# Mutating a nanobody against CheW

Target, chemotaxis protein CheW from Halobacteriaceae (possibly a single domain of it): MAAVAAYQVLEFELGGKRYCVALEAVDEIVTNENEITEIPQAPAEVVGVTDLRGETTTIIDPRRALGLSTGAEAKYVVVFATDEEPIGWLIEDVSQVAAHEERALDESVATDAVNGVFKREETFSIWVDPTSIHDTALEAT

Starting nanobody (VHH): QVQLQESGGGLVQAGGSLRLSCAASGSTISNLNVGWYRQAPGKQREFVAISLTRHTIYAGSVKGRFTISRDNAKNTVYLQMNSLEPEDTAVYYCNVVVGVNDYWGQGTQVTVSA

Computed backbone of the complex, before any changes:
């Protein structure tokens, strides 16, 4: 029996829309309640750094990288597993952990930061590539 | 094939407590991401608690009042709900993602009267 190809993702809200990242990229999700120390002359998408249980974590607002409004409160931080210093994203809300079948993926809309869109009847989930966003943000430093 | 059965819902007065159970069969859930979600009448489903492998996250509206836990010997996940408010009234669902599949229970109704 052939396995059905699927993507396990964390779905979350940015700019009133549903976005997702591969679940395997996510290390943890925490409430956005730690103070963030700004970094002088950082790229616009870099908010600053915070201390998460003794580890310095770079905080990025992906809304700035994606050209979205940043007016809504960012309630959570998604922390990504990296080979180096942890990186966190400000997100507005957590939606769910989900699985999407490969055939639901529309890659025709892909960009540098967006791998594609998972389509359901009346909903979309925009699949973002964290590495692309992280590489751009960290190059300026 | 994974099957999930929620139980423990009911009618409770504001300030009261309930414990929801999600019994799983067809797969061991001890190493899986497990979540509790809820849907109130006329509203979209929202997350309540997600138990990841290394930690748990709660929706801000329930943090400090609700606790997710597991009993691996019973292959069961619990949601302890304390200090219930009328705004907690909803159908509560458990969810597990296994490989390529989402599995959801049928839901259990929680009604909190003023």

The site lies mostly on CheW strands, around D27–T31, Y76 and V94–A99. Framework residues do much of the work. Nanobody Y37 packs against target Q96 and hydrogen-bonds to the backbone of target V97, F47 covers target Y76 and V94, and K63 reaches target T31 and E33. CDR2 lies along target D27–V30, while CDR3 meets target Q8 and V97–A99.

Numbering is sequential along each chain, and residues belong to the nanobody unless labelled as the target's. All structures and binding effects here come from computation, not experiment. Each trial modifies the parent, the best design so far.

## Trial 1: H55F/A59F/N95W

The predicted binding call for H55F/A59F/N95W is a large loss. In the parent, CDR2 H55 rests on target E28, while A59 and CDR3 N95 only graze target Y76 and V97, respectively. The variant cannot be placed reliably on CheW. Added bulk may crowd the interface, but no single mutation can be blamed. The parent stays.

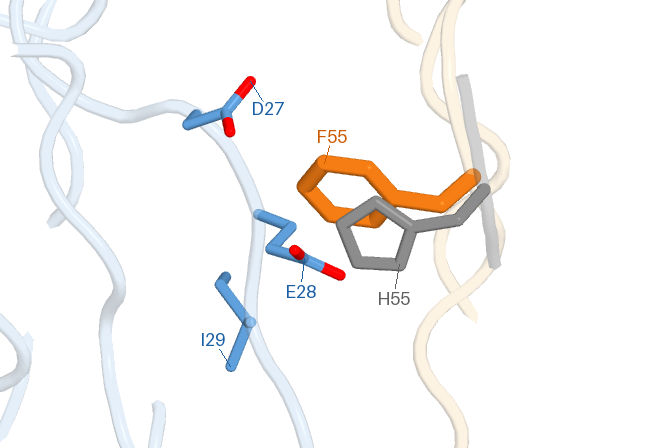
H55F near target D27, E28 and I29, with the variant overlaid on the parent's pose (old side chain gray, new one orange, target residues blue). In every panel, a dashed line is a polar contact in that particular model; the text follows the consensus of the predictions, so the two can differ.

## Trial 2: H55F/I57V/V100A

The modelled interface after H55F/I57V/V100A is plausibly much more stable. Where H55 meets only target E28, F55 spreads across target V26, D27, E28 and I29, suggesting that a nonpolar ring suits this stretch. The smaller V57 keeps target I29 and Y76 but leaves V30, and A100 in CDR3 keeps target A6 but leaves V4. Credit cannot be divided, though H55F is evidently tolerable with these partners. All three mutations carry forward.

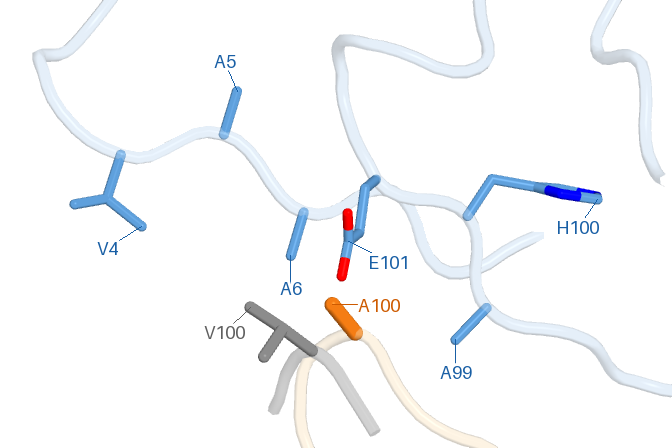
V100A beside target V4, A5, A6, A99, H100 and E101.

## Trial 3: N33T

The N33T variant is predicted to bind CheW more avidly than the parent. This CDR1 position trades a hydrogen bond to target Q8 for packing against target V97, whose nonpolar side chain probably suits threonine's methyl group. In CDR2, R54 also gains hydrogen bonds to the backbone of target L23 and V26, so part of the benefit may be indirect. N33T is kept.

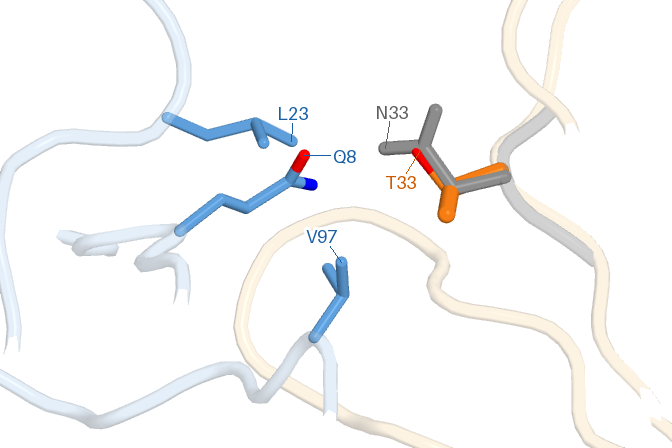
N33T with target Q8, L23 and V97.

## Trial 4: T53V

The computed call for T53V is a loss of binding. Neither residue at this CDR2 position makes lasting contact with CheW, yet neighbouring R54 loses its hydrogen bonds to the backbone of target L23 and V26. The threonine hydroxyl may help shape the loop that presents this arginine. The mutation is dropped.

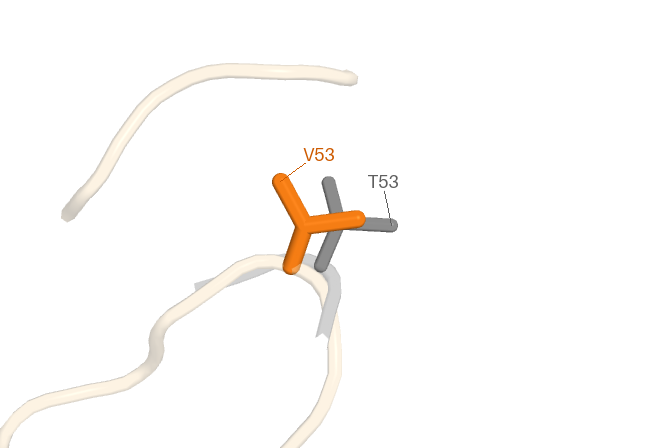
T53V, with no target residue near enough to draw.

## Trial 5: T33L/A59I/A100L

After T33L/A59I/A100L, the interface is expected to be far less stable. The parent sets T33 against target V97 and A100 against target A6, with A59 just brushing target Y76. Each replacement is larger, and no dependable binding geometry emerges, perhaps for lack of room. The parent stands.

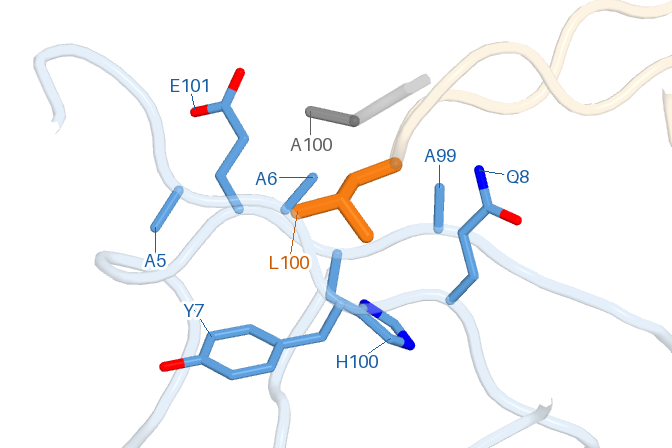
A100L overlaid on the parent's pose, among target A5–Q8 and A99–E101.

## Trial 6: I50W/A59F/N101F

The I50W/A59F/N101F variant is predicted to bind far less avidly than the parent. CDR2 I50 normally sits against target Q96 and V97, where tryptophan may not fit, whereas A59 and CDR3 N101 make only glancing contacts. The variant's placement is too uncertain to confirm that explanation, and nothing is kept.

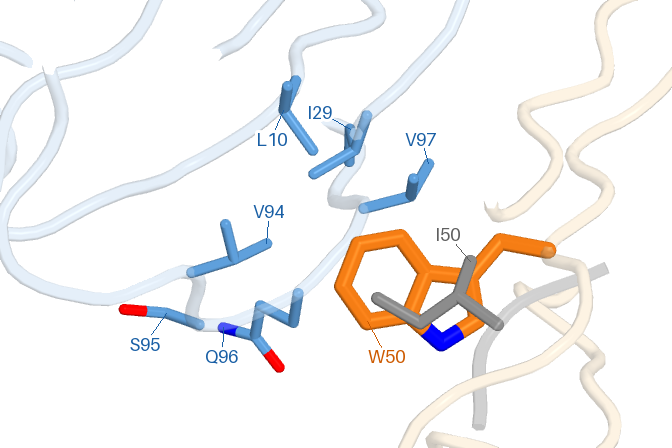
I50W with target L10, I29 and V94–V97.

## Trial 7: L52D/R54K/V97L

For L52D/R54K/V97L, the predicted binding call is a gain. In CDR3, the longer L97 retains target Q8 and V97 and adds target A98. In CDR2, K54 hydrogen-bonds to the backbone of target E24 and V26 instead of L23 and V26, and D52 largely gives up leucine's packing on target L23.

T33 and F55 now both reach target L23, and A100 reaches target E101. This redistributed packing may explain the gain, but no mutation is isolated. All three enter the parent.

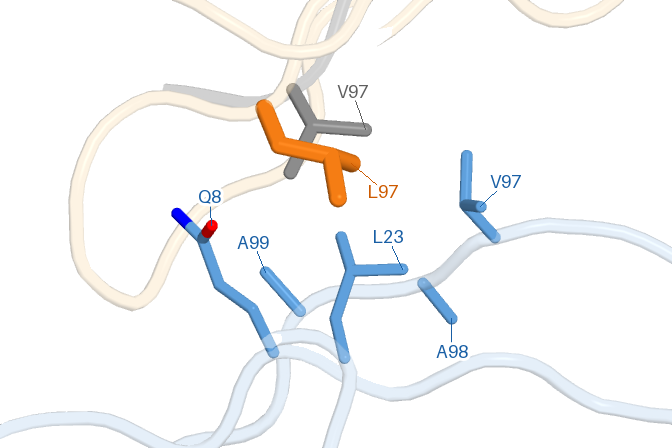
Nanobody V97L against target Q8, L23, V97, A98 and A99.

## Trial 8: F55L/Y58Q/L97Y

With F55L/Y58Q/L97Y, the modelled interface is plausibly much less stable. Two packing residues change together: F55, over target L23, V26, E28 and I29, and L97, over target Q8, V97 and A98. Y58 in CDR2 bonds to target Y76 through its backbone, which glutamine could do in principle. No trustworthy complex shows which change matters, and the parent is retained.

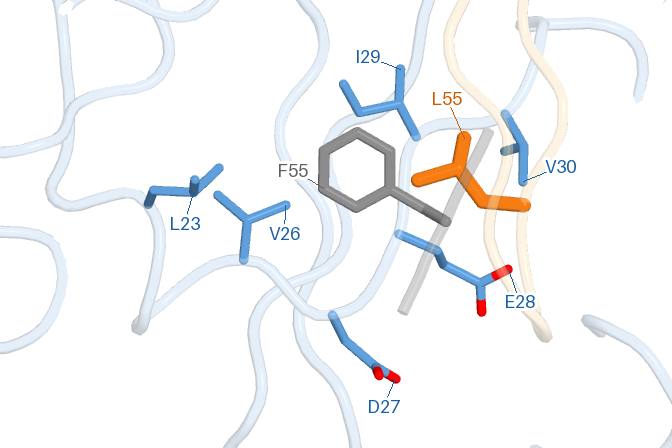
F55L beside target L23 and V26–V30.

## Trial 9: Y58Q/L97D/A100V

The Y58Q/L97D/A100V variant is expected to bind much less avidly than the parent. Aspartate brings charge to where L97 meets target V97 and A98, and burying it could be costly. Valine also adds bulk beside target A6 and E101. Without a reliable bound structure these remain hypotheses. The variant is discarded.

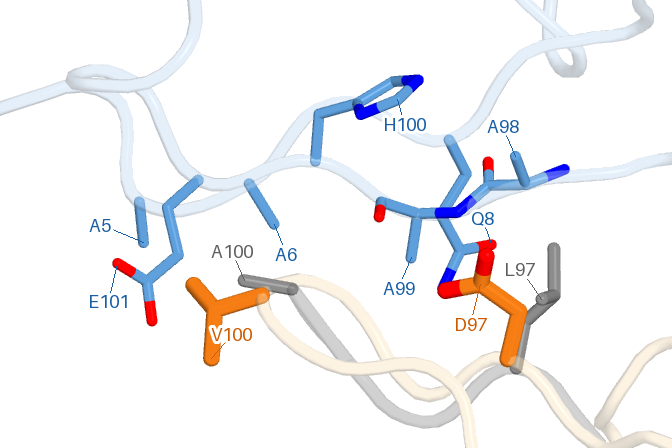
L97D and A100V overlaid on the parent's pose, near target A5, A6, Q8 and A98–E101.

## Trial 10: N101I

The computed binding call for N101I is essentially no change. N101 skims target A99 and E101, and isoleucine skims only target A99. The position seems too peripheral for extra hydrophobicity to pay. N101 stays.

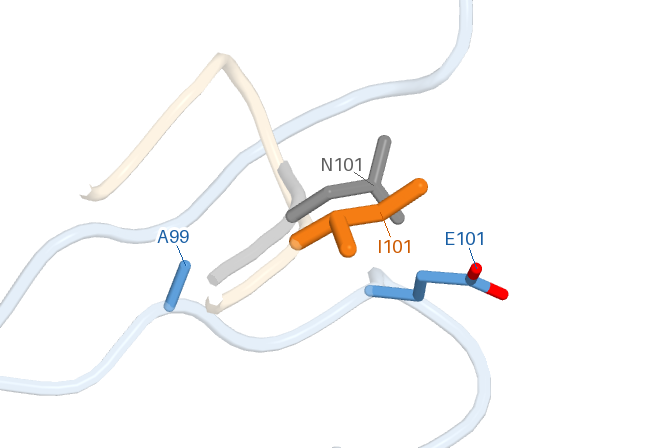
N101I next to target A99 and E101.

## Trial 11: F55L

The interface after F55L alone is predicted to be less stable. Leucine retains target V26, E28 and I29 but misses L23. Elsewhere, I50 loses target Q96 and V57 loses target Y76. Hydrophobicity alone appears insufficient, and the ring's reach may help seat CDR2 as a whole. F55 is retained.

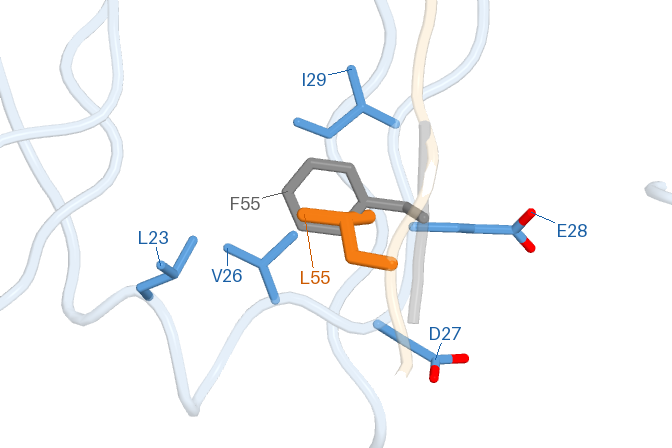
F55L with target L23 and V26–I29.

## Trial 12: T28S/T53V/D102E

The T28S/T53V/D102E variant is predicted to bind about as well as the parent. In CDR3, E102 preserves aspartate's salt bridge to target R120, adds packing on target A98 and A99, and hydrogen-bonds to the latter's backbone. Positions 28 (CDR1) and 53 make no persistent contact before or after. The new contacts may offset the cost of T53V seen in trial 4, or that cost may fade with lysine at 54. The parent is unchanged.

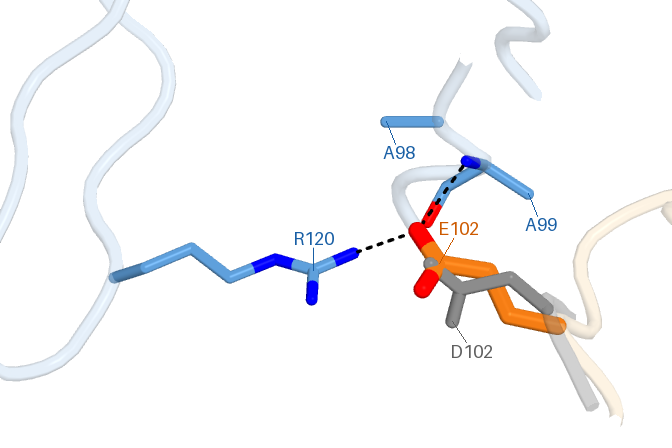
D102E with target A98, A99 and R120.

## Trial 13: T33F/L97T/A100K

The predicted call for T33F/L97T/A100K is a large loss of binding. Phenylalanine may overfill the space T33 occupies against target L23 and V97. Threonine offers less nonpolar surface than L97, and lysine is far longer than the alanine beside target A6 and E101. The bound arrangement is unresolved, leaving the cause open. None carries forward.

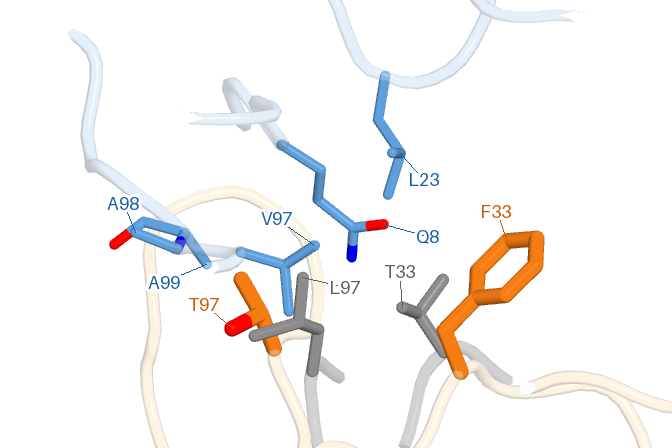
T33F and L97T overlaid on the parent's pose, with target Q8, L23 and V97–A99.

## Trial 14: K54L/F55M/L97V

Following K54L/F55M/L97V, the computed interface is plausibly far less stable. L54 has no side-chain donor and loses the bonds to target E24 and V26. M55 holds target E28 and I29 but releases L23 and V26. Nanobody V97 falls short of target A98, and A100 loses target E101. Losses across both loops probably add up. The parent stays.

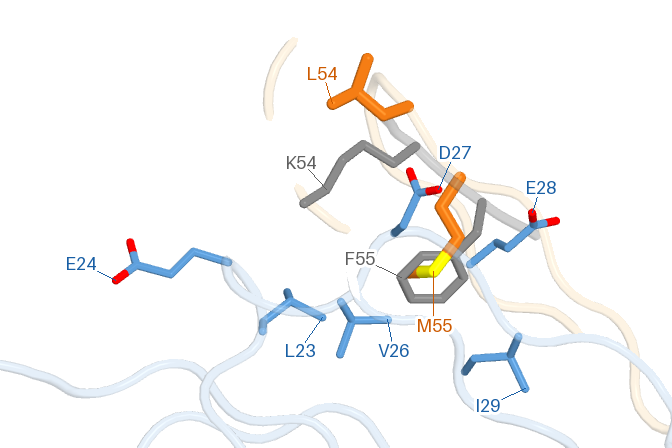
F55M and K54L near target L23, E24 and V26–I29.

## Trial 15: D52H/G99I/N101F

The D52H/G99I/N101F variant is expected to bind about as avidly as the parent. H52 and F101 turn marginal contacts into packing on target L23 and E101, respectively. In CDR3, I99 keeps glycine's hydrogen bond to target Q8, which needs only the backbone. The extra contacts bring no evident benefit, and the mutations are not adopted.

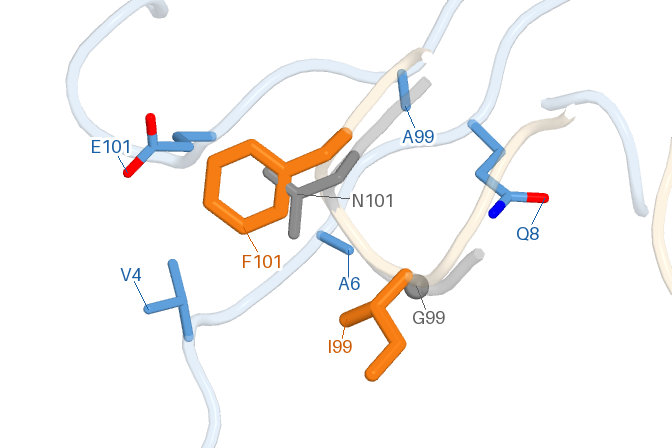
G99I and N101F with target V4, A6, Q8, A99 and E101.

## Trial 16: T33I/Y58R/L97E

The modelled binding call for T33I/Y58R/L97E is a large loss. As in trial 9, an acid replaces the leucine lying on target V97 and A98, and no credible complex results. Charge may be unwelcome there, but both trials also replace Y58, and I33 adds bulk near target L23. The variant is dropped.

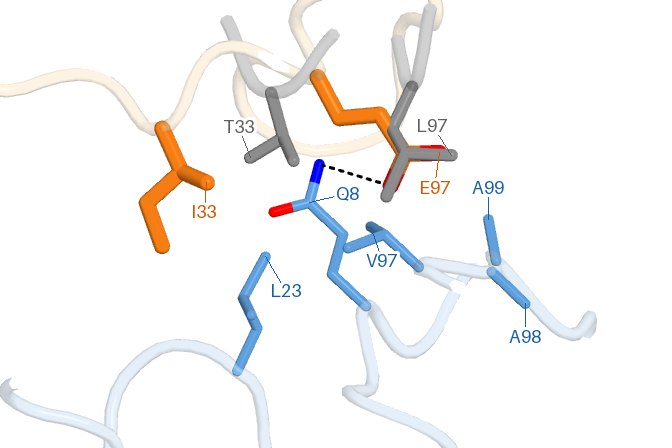
L97E and T33I beside target Q8, L23 and V97–A99.

## Trial 17: I50L/V57I/D102K

The interface after I50L/V57I/D102K is predicted to be much less stable. D102K puts a positive charge where the parent forms a salt bridge with target R120, making repulsion a reasonable suspect. Reshaping I50 against target Q96 and V97, or V57 against target I29 and Y76, could also contribute. The variant finds no well-defined position on CheW and is set aside.

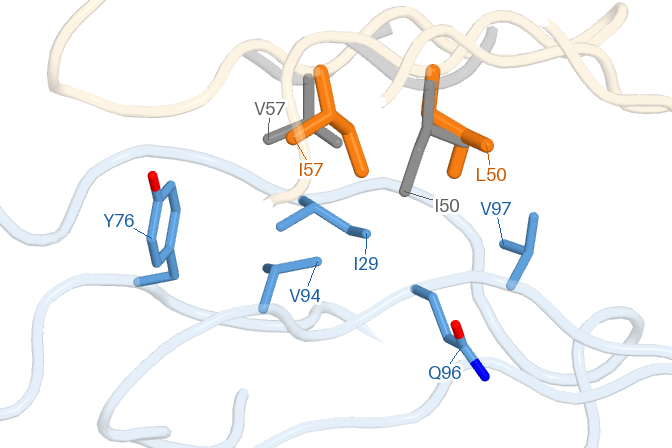
V57I and I50L overlaid on the parent's pose, with target I29, Y76, V94, Q96 and V97.

## Trial 18: D52S

The D52S variant is predicted to bind about as well as the parent. Aspartate only brushes target L23, and serine makes no sustained contact. Together with trial 15, this suggests that the charge at 52 is dispensable. D52 stays.

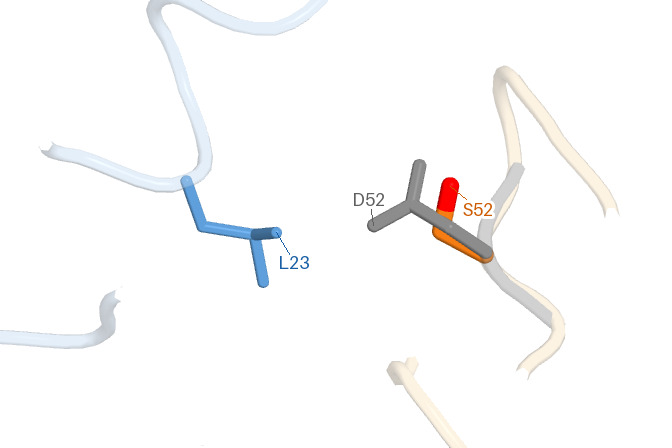
D52S near target L23.

## Final design

The best design comes from trial 7 and carries N33T/L52D/R54K/H55F/I57V/V97L/V100A. It is predicted to bind far better than the starting nanobody, with a confidently modelled interface.

Final sequence: QVQLQESGGGLVQAGGSLRLSCAASGSTISNLTVGWYRQAPGKQREFVAISDTKFTVYAGSVKGRFTISRDNAKNTVYLQMNSLEPEDTAVYYCNVLVGANDYWGQGTQVTVSA

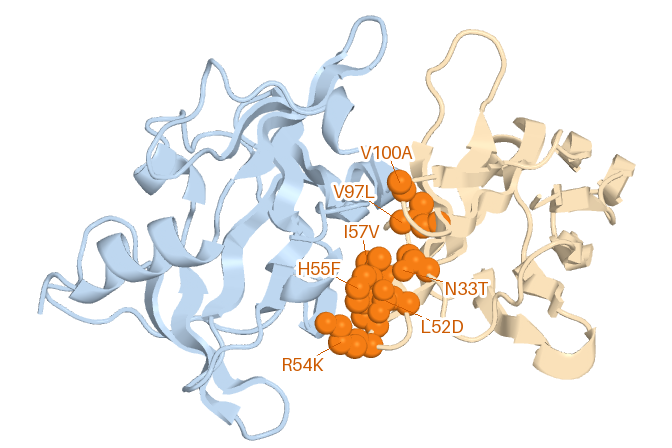
The final complex, with CheW pale blue, the nanobody pale orange and side chains that differ from the start as orange spheres.

## What CheW wants from a binder

The predictions favor closely fitted nonpolar packing: phenylalanine at 55 across target L23, V26, E28 and I29, and a small threonine at 33 against target L23 and V97. Single mutations support both choices. Leucine at 97 on target Q8, V97 and A98, the aliphatic I50 and V57, and a small A100 also feature, though their evidence comes only from combined mutations.

Polar contacts surround this packing. The favored design has a hydrogen-bond donor at 54 for the backbone of target E24 and V26, and an acid at 102 for target R120. Backbone bonds link Y58 and G60 to target Y76 and G99 to target Q8. Framework Y37, F47 and K63 complete the interface but are untested.

Positions 52, 99 and 101 can accept quite different side chains with little predicted effect. The predictions argue against replacing the ring at 55, and suggest care with T53 despite its lack of contact. More tentatively, they disfavor bulk at 33, 50, 59 and 100, polar or charged residues at 97, and a positive charge at 102.